Editing a nanobody against a helix-turn-helix protein

The target is a helix-turn-helix protein from Jatrophihabitans sp. GAS493, or possibly one domain of it.

Target sequence: MTTMTESPTVDLDQAAAICGVSKATIRKWVQRQHIRRLPGGRYDVHELLHWIDTRDPDALFARAGIAMRDRP

Starting nanobody, numbered sequentially rather than by an antibody scheme: QVQLVESGGGSVQAGGSLRLSCAASGSPILIVVMGWFRQAPGKEREGVAALIVFSGRTYYADSVKGRFTVSLDNAKNTVYLQMNSLKPEDTALYYCAALVLGSDSSGNPYMKDYWGQGTQVTVSA

Here is the predicted structure of the unmutated complex.
């Protein structure tokens, strides 16, 4: 049974597209141990999304079109 | 590829409660965010509440904090909006929305919004 919480893996091009960054940025995140490069050059989708959320708590809500804004 | 079906709307007196449901179906790679928007006649649509599926972290509009609660049943792919202490100003068409990671016909991933058809909530004074 598939649930909403299962985490697929993706390749480098796909990881960059999902995260909205360059492939070089994905490689930098691996080098700095924020995310792991899995066998076969794969990346865990939940790990990628968790890192995005950690870096910027508003990022995923903003991509969903739900404003989560702090006014300066 | 993803379908969202809302239910649970209706009419209630001020101070009452309603629980909205939104069931997701289809074959996404992953549903990332699920949430609720609302639109009253003559007003712009506004975000109400949402959650990040994999972590459970939530968002609430200031106007509903403390009164509304968003929650998820992973086993049923269903998000709920519990609305307590309802006010006439909460009257609106409520939409479920989801940010989905999907795969196109070539196997390329994409992130896309999906929307339900809406369920009416009417709060009388």
């Amino acid at each position: 049974m598939t649930t909403m919480t299962e985490s697929p893996t993706v390749d480098l091009d796909q990881a960059a597209a999902i995260c909205g960054v360059s492939k070089a940025t994905i490689r930098k995140w691996v080098q700095r141990q924020h995310i792991r490069r899995l066998p076969g050059g794969r990346y865990d989708v939940h790990e990628l999304l968790h890192w995005i959320d950690t870096r910027d708590p508003d990022a995923l809500f903003a991509r969903a079109g739900i404003a989560m804004r702090d006014r300066p | 590829q993803v379908q969202l079906v809302e239910s649970g709307g209706g009419s209630v007196q001020a101070g009452g409660s309603l629980r909205l449901s939104c069931a997701a179906s289809g074959s996404p790679i992953l549903i990332v965010v699920m949430g609720w928007f609302r639109q009253a006649p003559g007003k712009e649509r506004e975000g109400v509440a949402a959650l990040i599926v994999f972590s459970g972290r939530t968002y609430y509009a200031d106007s509903v904090k403390g009164r509304f609660t968003v929650s998820l049943d992973n086993a049923k792919n269903t998000v709920y909006l519990q609305m307590n202490s309802l006010k006439p100003e909460d009257t609106a068409l409520y939409y479920c929305a989801a940010l989905v990671l999907g795969s196109d016909s070539s196997g390329n991933p994409y992130m896309k919004d999906y929307w339900g058809q809406g369920t009416q909530v009417t709060v009388s004074a």

Every structure here is modeled rather than measured, so read each effect on binding as a prediction.

The first mutant is I52L, in CDR2, where the isoleucine rests against target L60 and F61. Against the target, I52L is predicted to perform better than the starting design. The leucine keeps F61 and trades L60 for target D53. Both side chains are hydrophobic and the same size, so the gain probably comes from shape, with leucine branching farther from the backbone. This mutant becomes the working design.

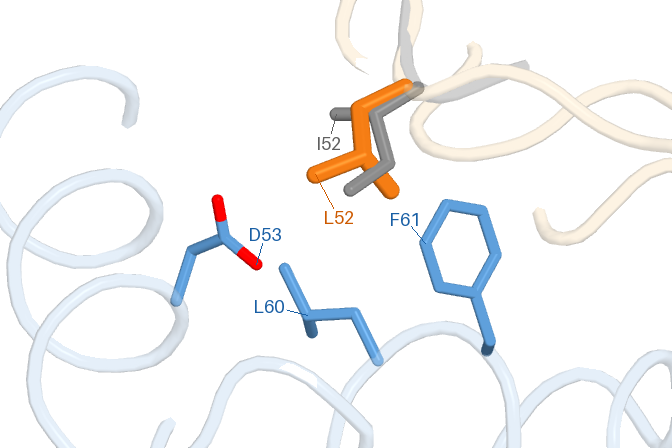
I52L beside target D53, L60 and F61, with the old side chain gray, the new one orange and target residues blue. Here and below, any dashes link polar atoms that lie close in one sampled model; the discussion ignores those that don't recur across predictions.

Next comes L51F+R57K, both in CDR2. L51 only grazes target F61, while R57 forms a salt bridge with target D53 and lies against target P57, hydrogen-bonding to its backbone. The mutant behaves as a compromised binder in the model. F51 remains peripheral, and K57 keeps both polar interactions but leans on F61 instead of P57. Contacts also reshuffle in CDR3, where G107 loses its backbone hydrogen bond to target Q14. Either edit could be responsible, and neither is kept.

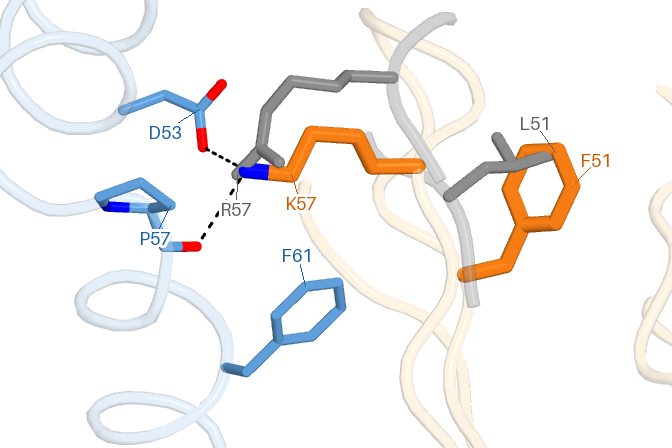
L51F+R57K with target D53, P57 and F61.

L99T changes a CDR3 leucine that lies against target R63 and A64. It probably makes no difference to predicted binding. The shorter threonine just brushes A64, while binder L52 picks up target L60. The leucine's contacts seem dispensable, or their loss is offset, and the working design stays as it is.

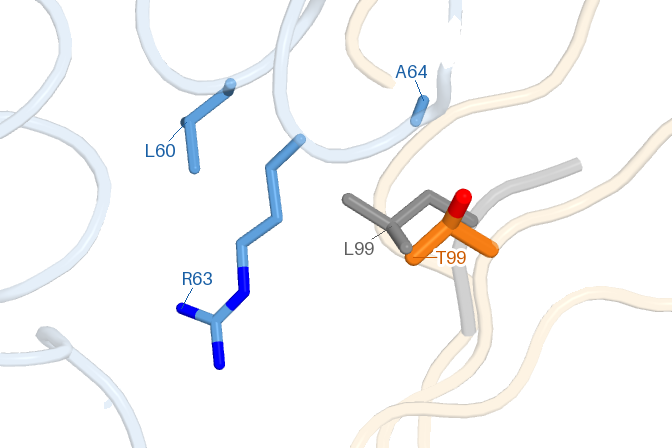
L99T with target L60, R63 and A64.

F54H replaces a CDR2 phenylalanine nestled among target H46, L49, H50 and L60. This mutant is predicted to perform worse than the working design. Histidine holds on to H46 and L49 but loses H50 and L60, and the hydrogen bond from binder G107 goes too. A smaller, more polar ring probably covers this partly hydrophobic patch less well, so F54 stays.

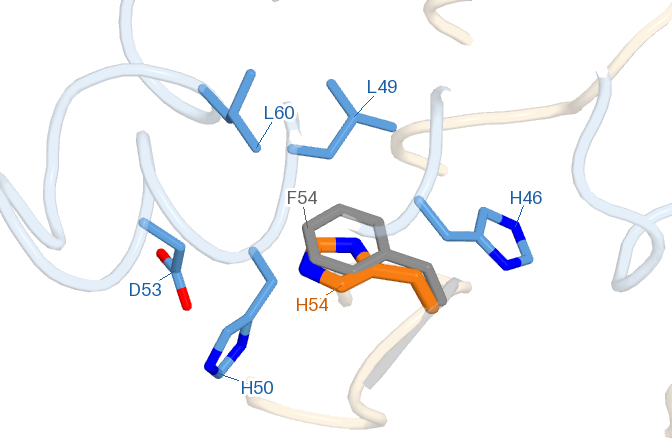
F54H with target H46, L49, H50, D53 and L60.

P28A+L30F alters CDR1, where P28 grazes target T2 and L30 touches target H46. In the model it behaves as a binder equivalent to the working design. A28 brushes target M1, and F30 spreads across P8, V45, H46 and L49. Touching more of the target does not necessarily help, although one edit could be masking the other. The pair is set aside.

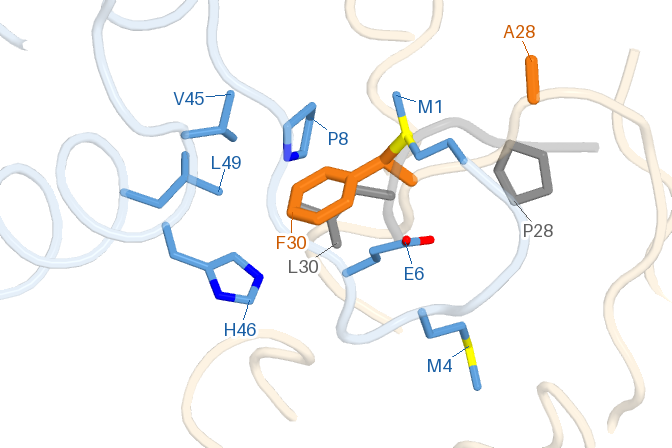
P28A+L30F with target M1, M4, E6, P8, V45, H46 and L49.

In I29P+V53T, the outgoing residues are I29 in CDR1, which contacts target P8, and V53 in CDR2, which contacts target M4. The pair is predicted to improve binding. P29 has no lasting contact with the target, and the threonine, shaped much like valine, stays against M4. In CDR3, P109 gains target A17 and L101 loses target V45. These contacts offer no clear explanation. Proline may stiffen CDR1 in a useful shape, but neither edit is tested alone. Both enter the working design.

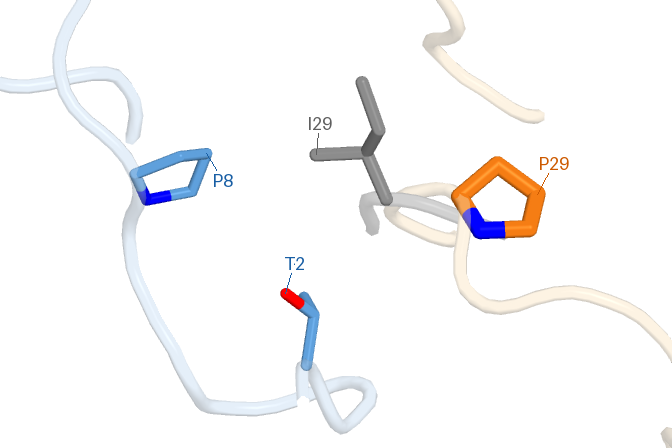
The I29P edit with target T2 and P8.

D113E lengthens a CDR3 aspartate that has no persistent contact with the target. The mutant is expected to perform on par with the working design. Glutamate reaches far enough to form a salt bridge with target R63, yet brings no clear benefit. Perhaps the attraction only repays the cost of shedding water and ordering flexible side chains. The edit is dropped.

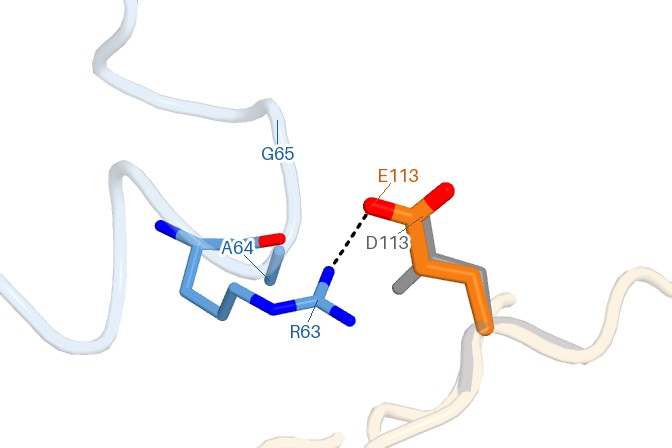
D113E with target R63, A64 and G65.

D113N replaces the same unengaged aspartate with its neutral amide. This mutant behaves as an improved binder in the model. Asparagine makes only glancing contact with target R63 and A64, too little to explain the gain. Since glutamate keeps the negative charge and brings no improvement, removing that charge may be what helps, perhaps by making this position easier to shield from water. D113N joins the working design.

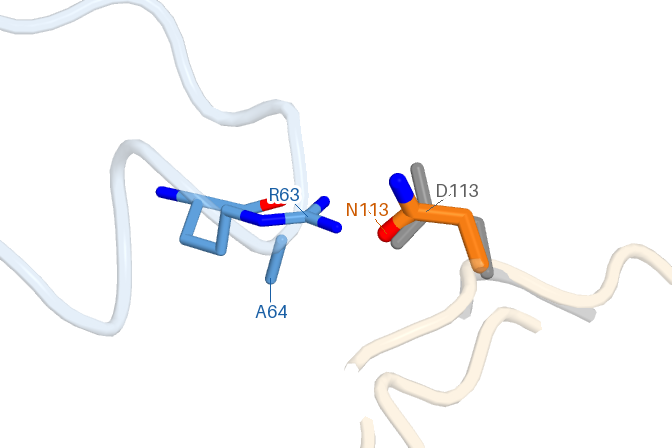
D113N with target R63 and A64.

L52P returns to the CDR2 leucine that sits against target D53 and F61. It is expected to impair binding severely. Proline retains only F61, and although binder F54 now meets D53 and binder R57 meets F61, these contacts evidently do not compensate. Proline is shorter than either leucine or isoleucine, restricts the backbone and lacks an amide hydrogen, so it may both leave a gap and distort CDR2. L52 stays.

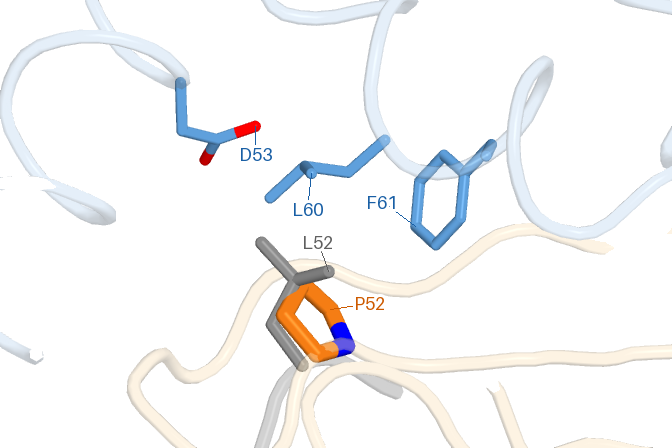
L52P with target D53, L60 and F61.

S55D changes a CDR2 serine that lightly touches target H50. Against the target, it is predicted to perform far worse than the working design. The new aspartate lies close to target D53, and repulsion between the two negative charges is the likely cause. A residue that makes little contact can still sit where the wrong chemistry is costly. The serine is retained.

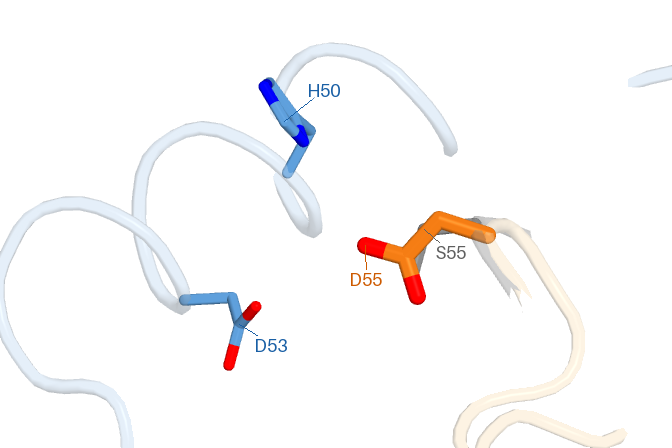
S55D with target H50 and D53.

F54R revisits the phenylalanine lying among target H46, L49, H50 and L60. The modeled mutant behaves as a compromised binder. Arginine touches H46 and hydrogen-bonds to it but gives up the rest of the patch, while binder G107 and P109 lose their links to target Q14 and A17, respectively. As with histidine, a polar side chain seems a poor substitute for the broad hydrophobic ring, and F54 is kept.

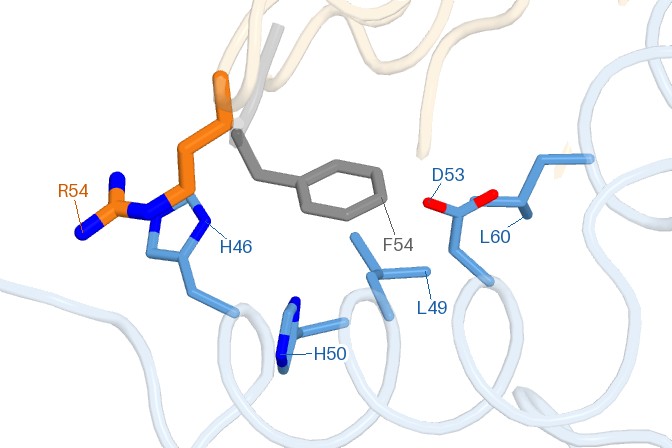
F54R with target H46, L49, H50, D53 and L60.

S103P edits a CDR3 serine that makes no regular contact with the target. It probably leaves predicted binding unchanged. The proline stays clear of the target too, while binder M111 gains target L60 and G107 loses its hydrogen bond to Q14. That bond also disappears in several poorer mutants, but this result suggests its loss alone need not hurt. The edit is not adopted.

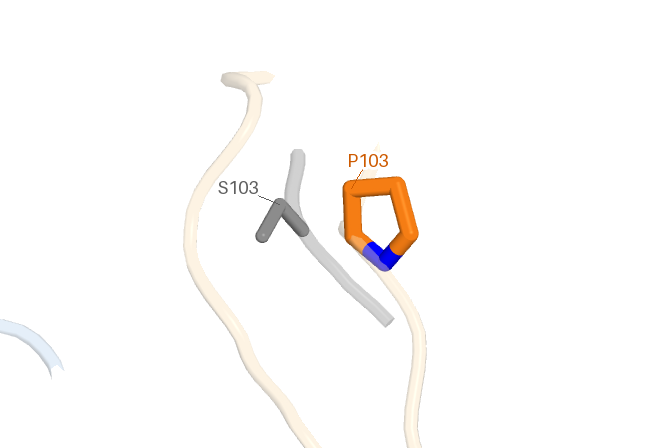
S103P, with no target residue near enough to be drawn.

S106D replaces another CDR3 serine that stands away from the target. The mutant is predicted to perform on par with the working design. The aspartate finds no partner either and presumably stays in water. Compare S55D: the same substitution has a very different effect when a target carboxylate is nearby. The working design is unchanged.

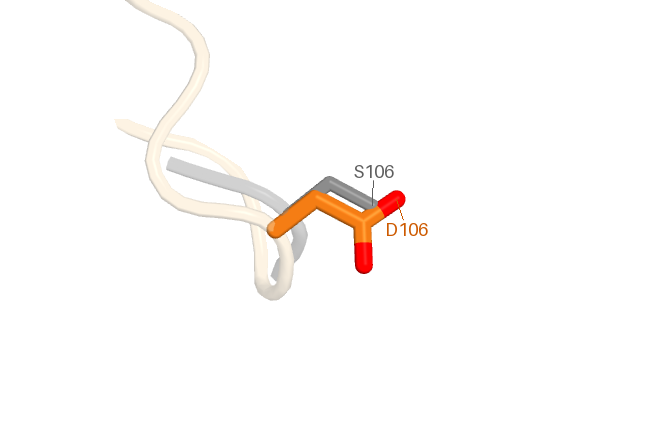
S106D, with no target residue within drawing range.

M34L+L52W changes M34 in CDR1, which touches target M4, and L52, which touches target D53 and F61. In the prediction it behaves as a badly compromised binder. The model cannot place it reliably on the target, so there are no new contacts to interpret. Tryptophan may be too bulky for a site that suits leucine, but M34L could also disturb the nanobody's own packing. Both edits are discarded.

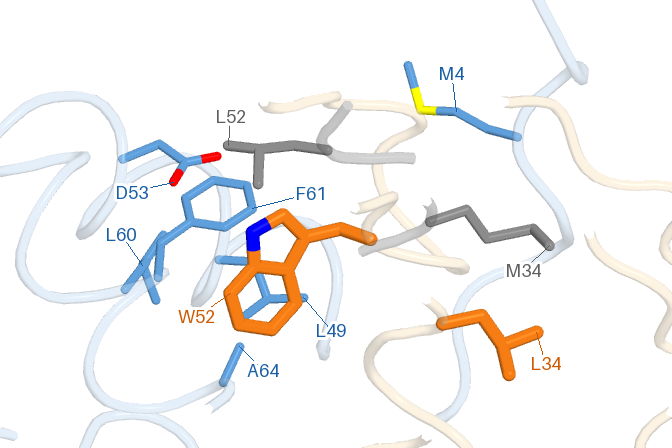
M34L+L52W with target M4, L49, D53, L60, F61 and A64.

L30F+L52P combines two earlier edits, replacing L30, against target H46, and L52, against target D53 and F61. It is predicted to impair binding by a wide margin. The nanobody shifts on the target, with F30 covering V45, H46 and L49 and P52 keeping only F61. Because L52P alone has a similarly large effect, the proline is the likely cause, and the added aromatic contacts do not rescue it. Neither edit is carried forward.

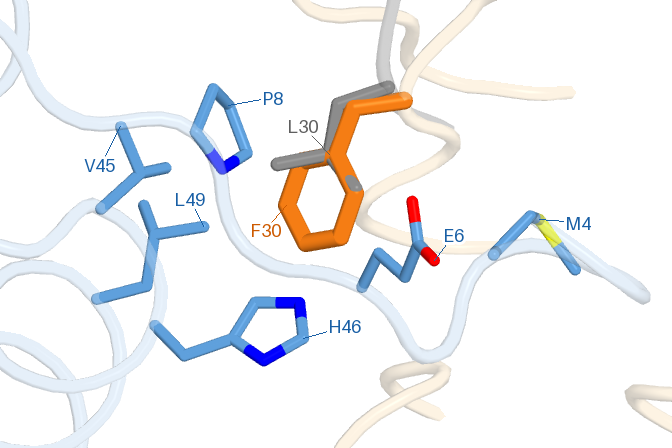
The L30F edit with target M4, E6, P8, V45, H46 and L49.

I31R replaces a CDR1 isoleucine resting on target M4. Against the target, it is expected to perform about as well as the working design. The arginine settles on no target residue. Binder M34, L72 and N77 also contact M4 in the working design, which may make the isoleucine's share expendable. I31 stays.

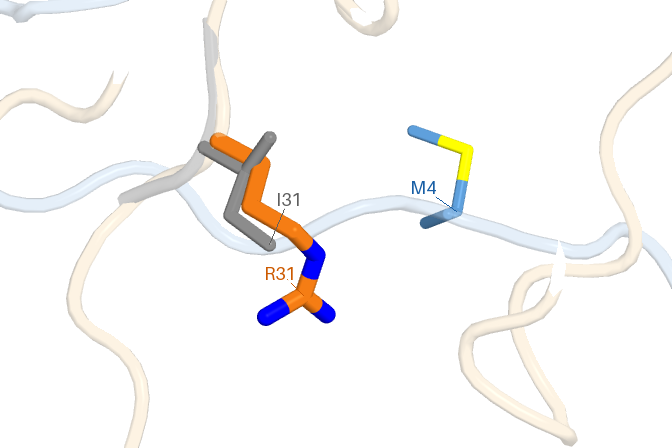
I31R with target M4.

The best design overall carries I29P+V53T together with I52L and D113N. It is predicted to bind far better than the starting nanobody, and its interface is modeled with confidence.

Final sequence: QVQLVESGGGSVQAGGSLRLSCAASGSPPLIVVMGWFRQAPGKEREGVAALLTFSGRTYYADSVKGRFTVSLDNAKNTVYLQMNSLKPEDTALYYCAALVLGSDSSGNPYMKNYWGQGTQVTVSA

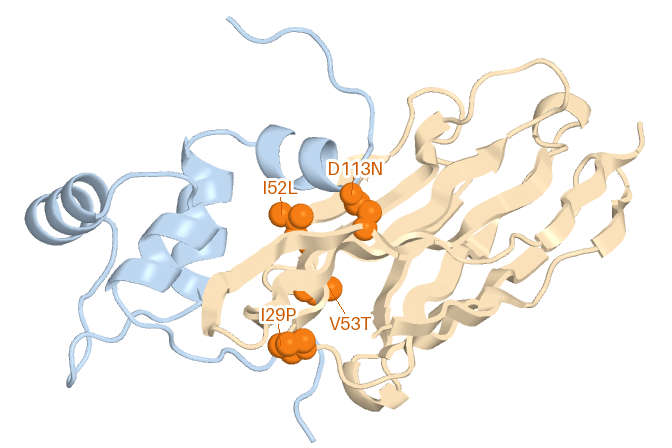
The final complex, with the target pale blue, the binder pale orange and the side chains that differ from the start as orange spheres.

The predictions favor a binder that covers the target's hydrophobic surface around L49, L60, F61, A64 and I66. Binder V32, V33, F37, A50 and Y59 supply much of that cover, though none is varied here. The clearest preferences are in CDR2: leucine at 52, against target F61 and D53, and phenylalanine at 54, across target H46, L49, H50 and L60. Binder R57 provides a positive partner for target D53, and an uncharged serine suits nearby position 55. In CDR3, L101, G107 and P109 meet the target helix bearing Q14, A17 and I18.

Toward the edges, the models favor neutral asparagine at binder position 113 and the P29 and T53 pair, while tolerating the substitutions tried at 31, 99, 103 and 106. They argue against a negative charge beside target D53, histidine or arginine at binder position 54, and proline at 52, with tryptophan there suspect but never tested alone. An extra salt bridge or a wider contact patch is not enough by itself to predict a better binder.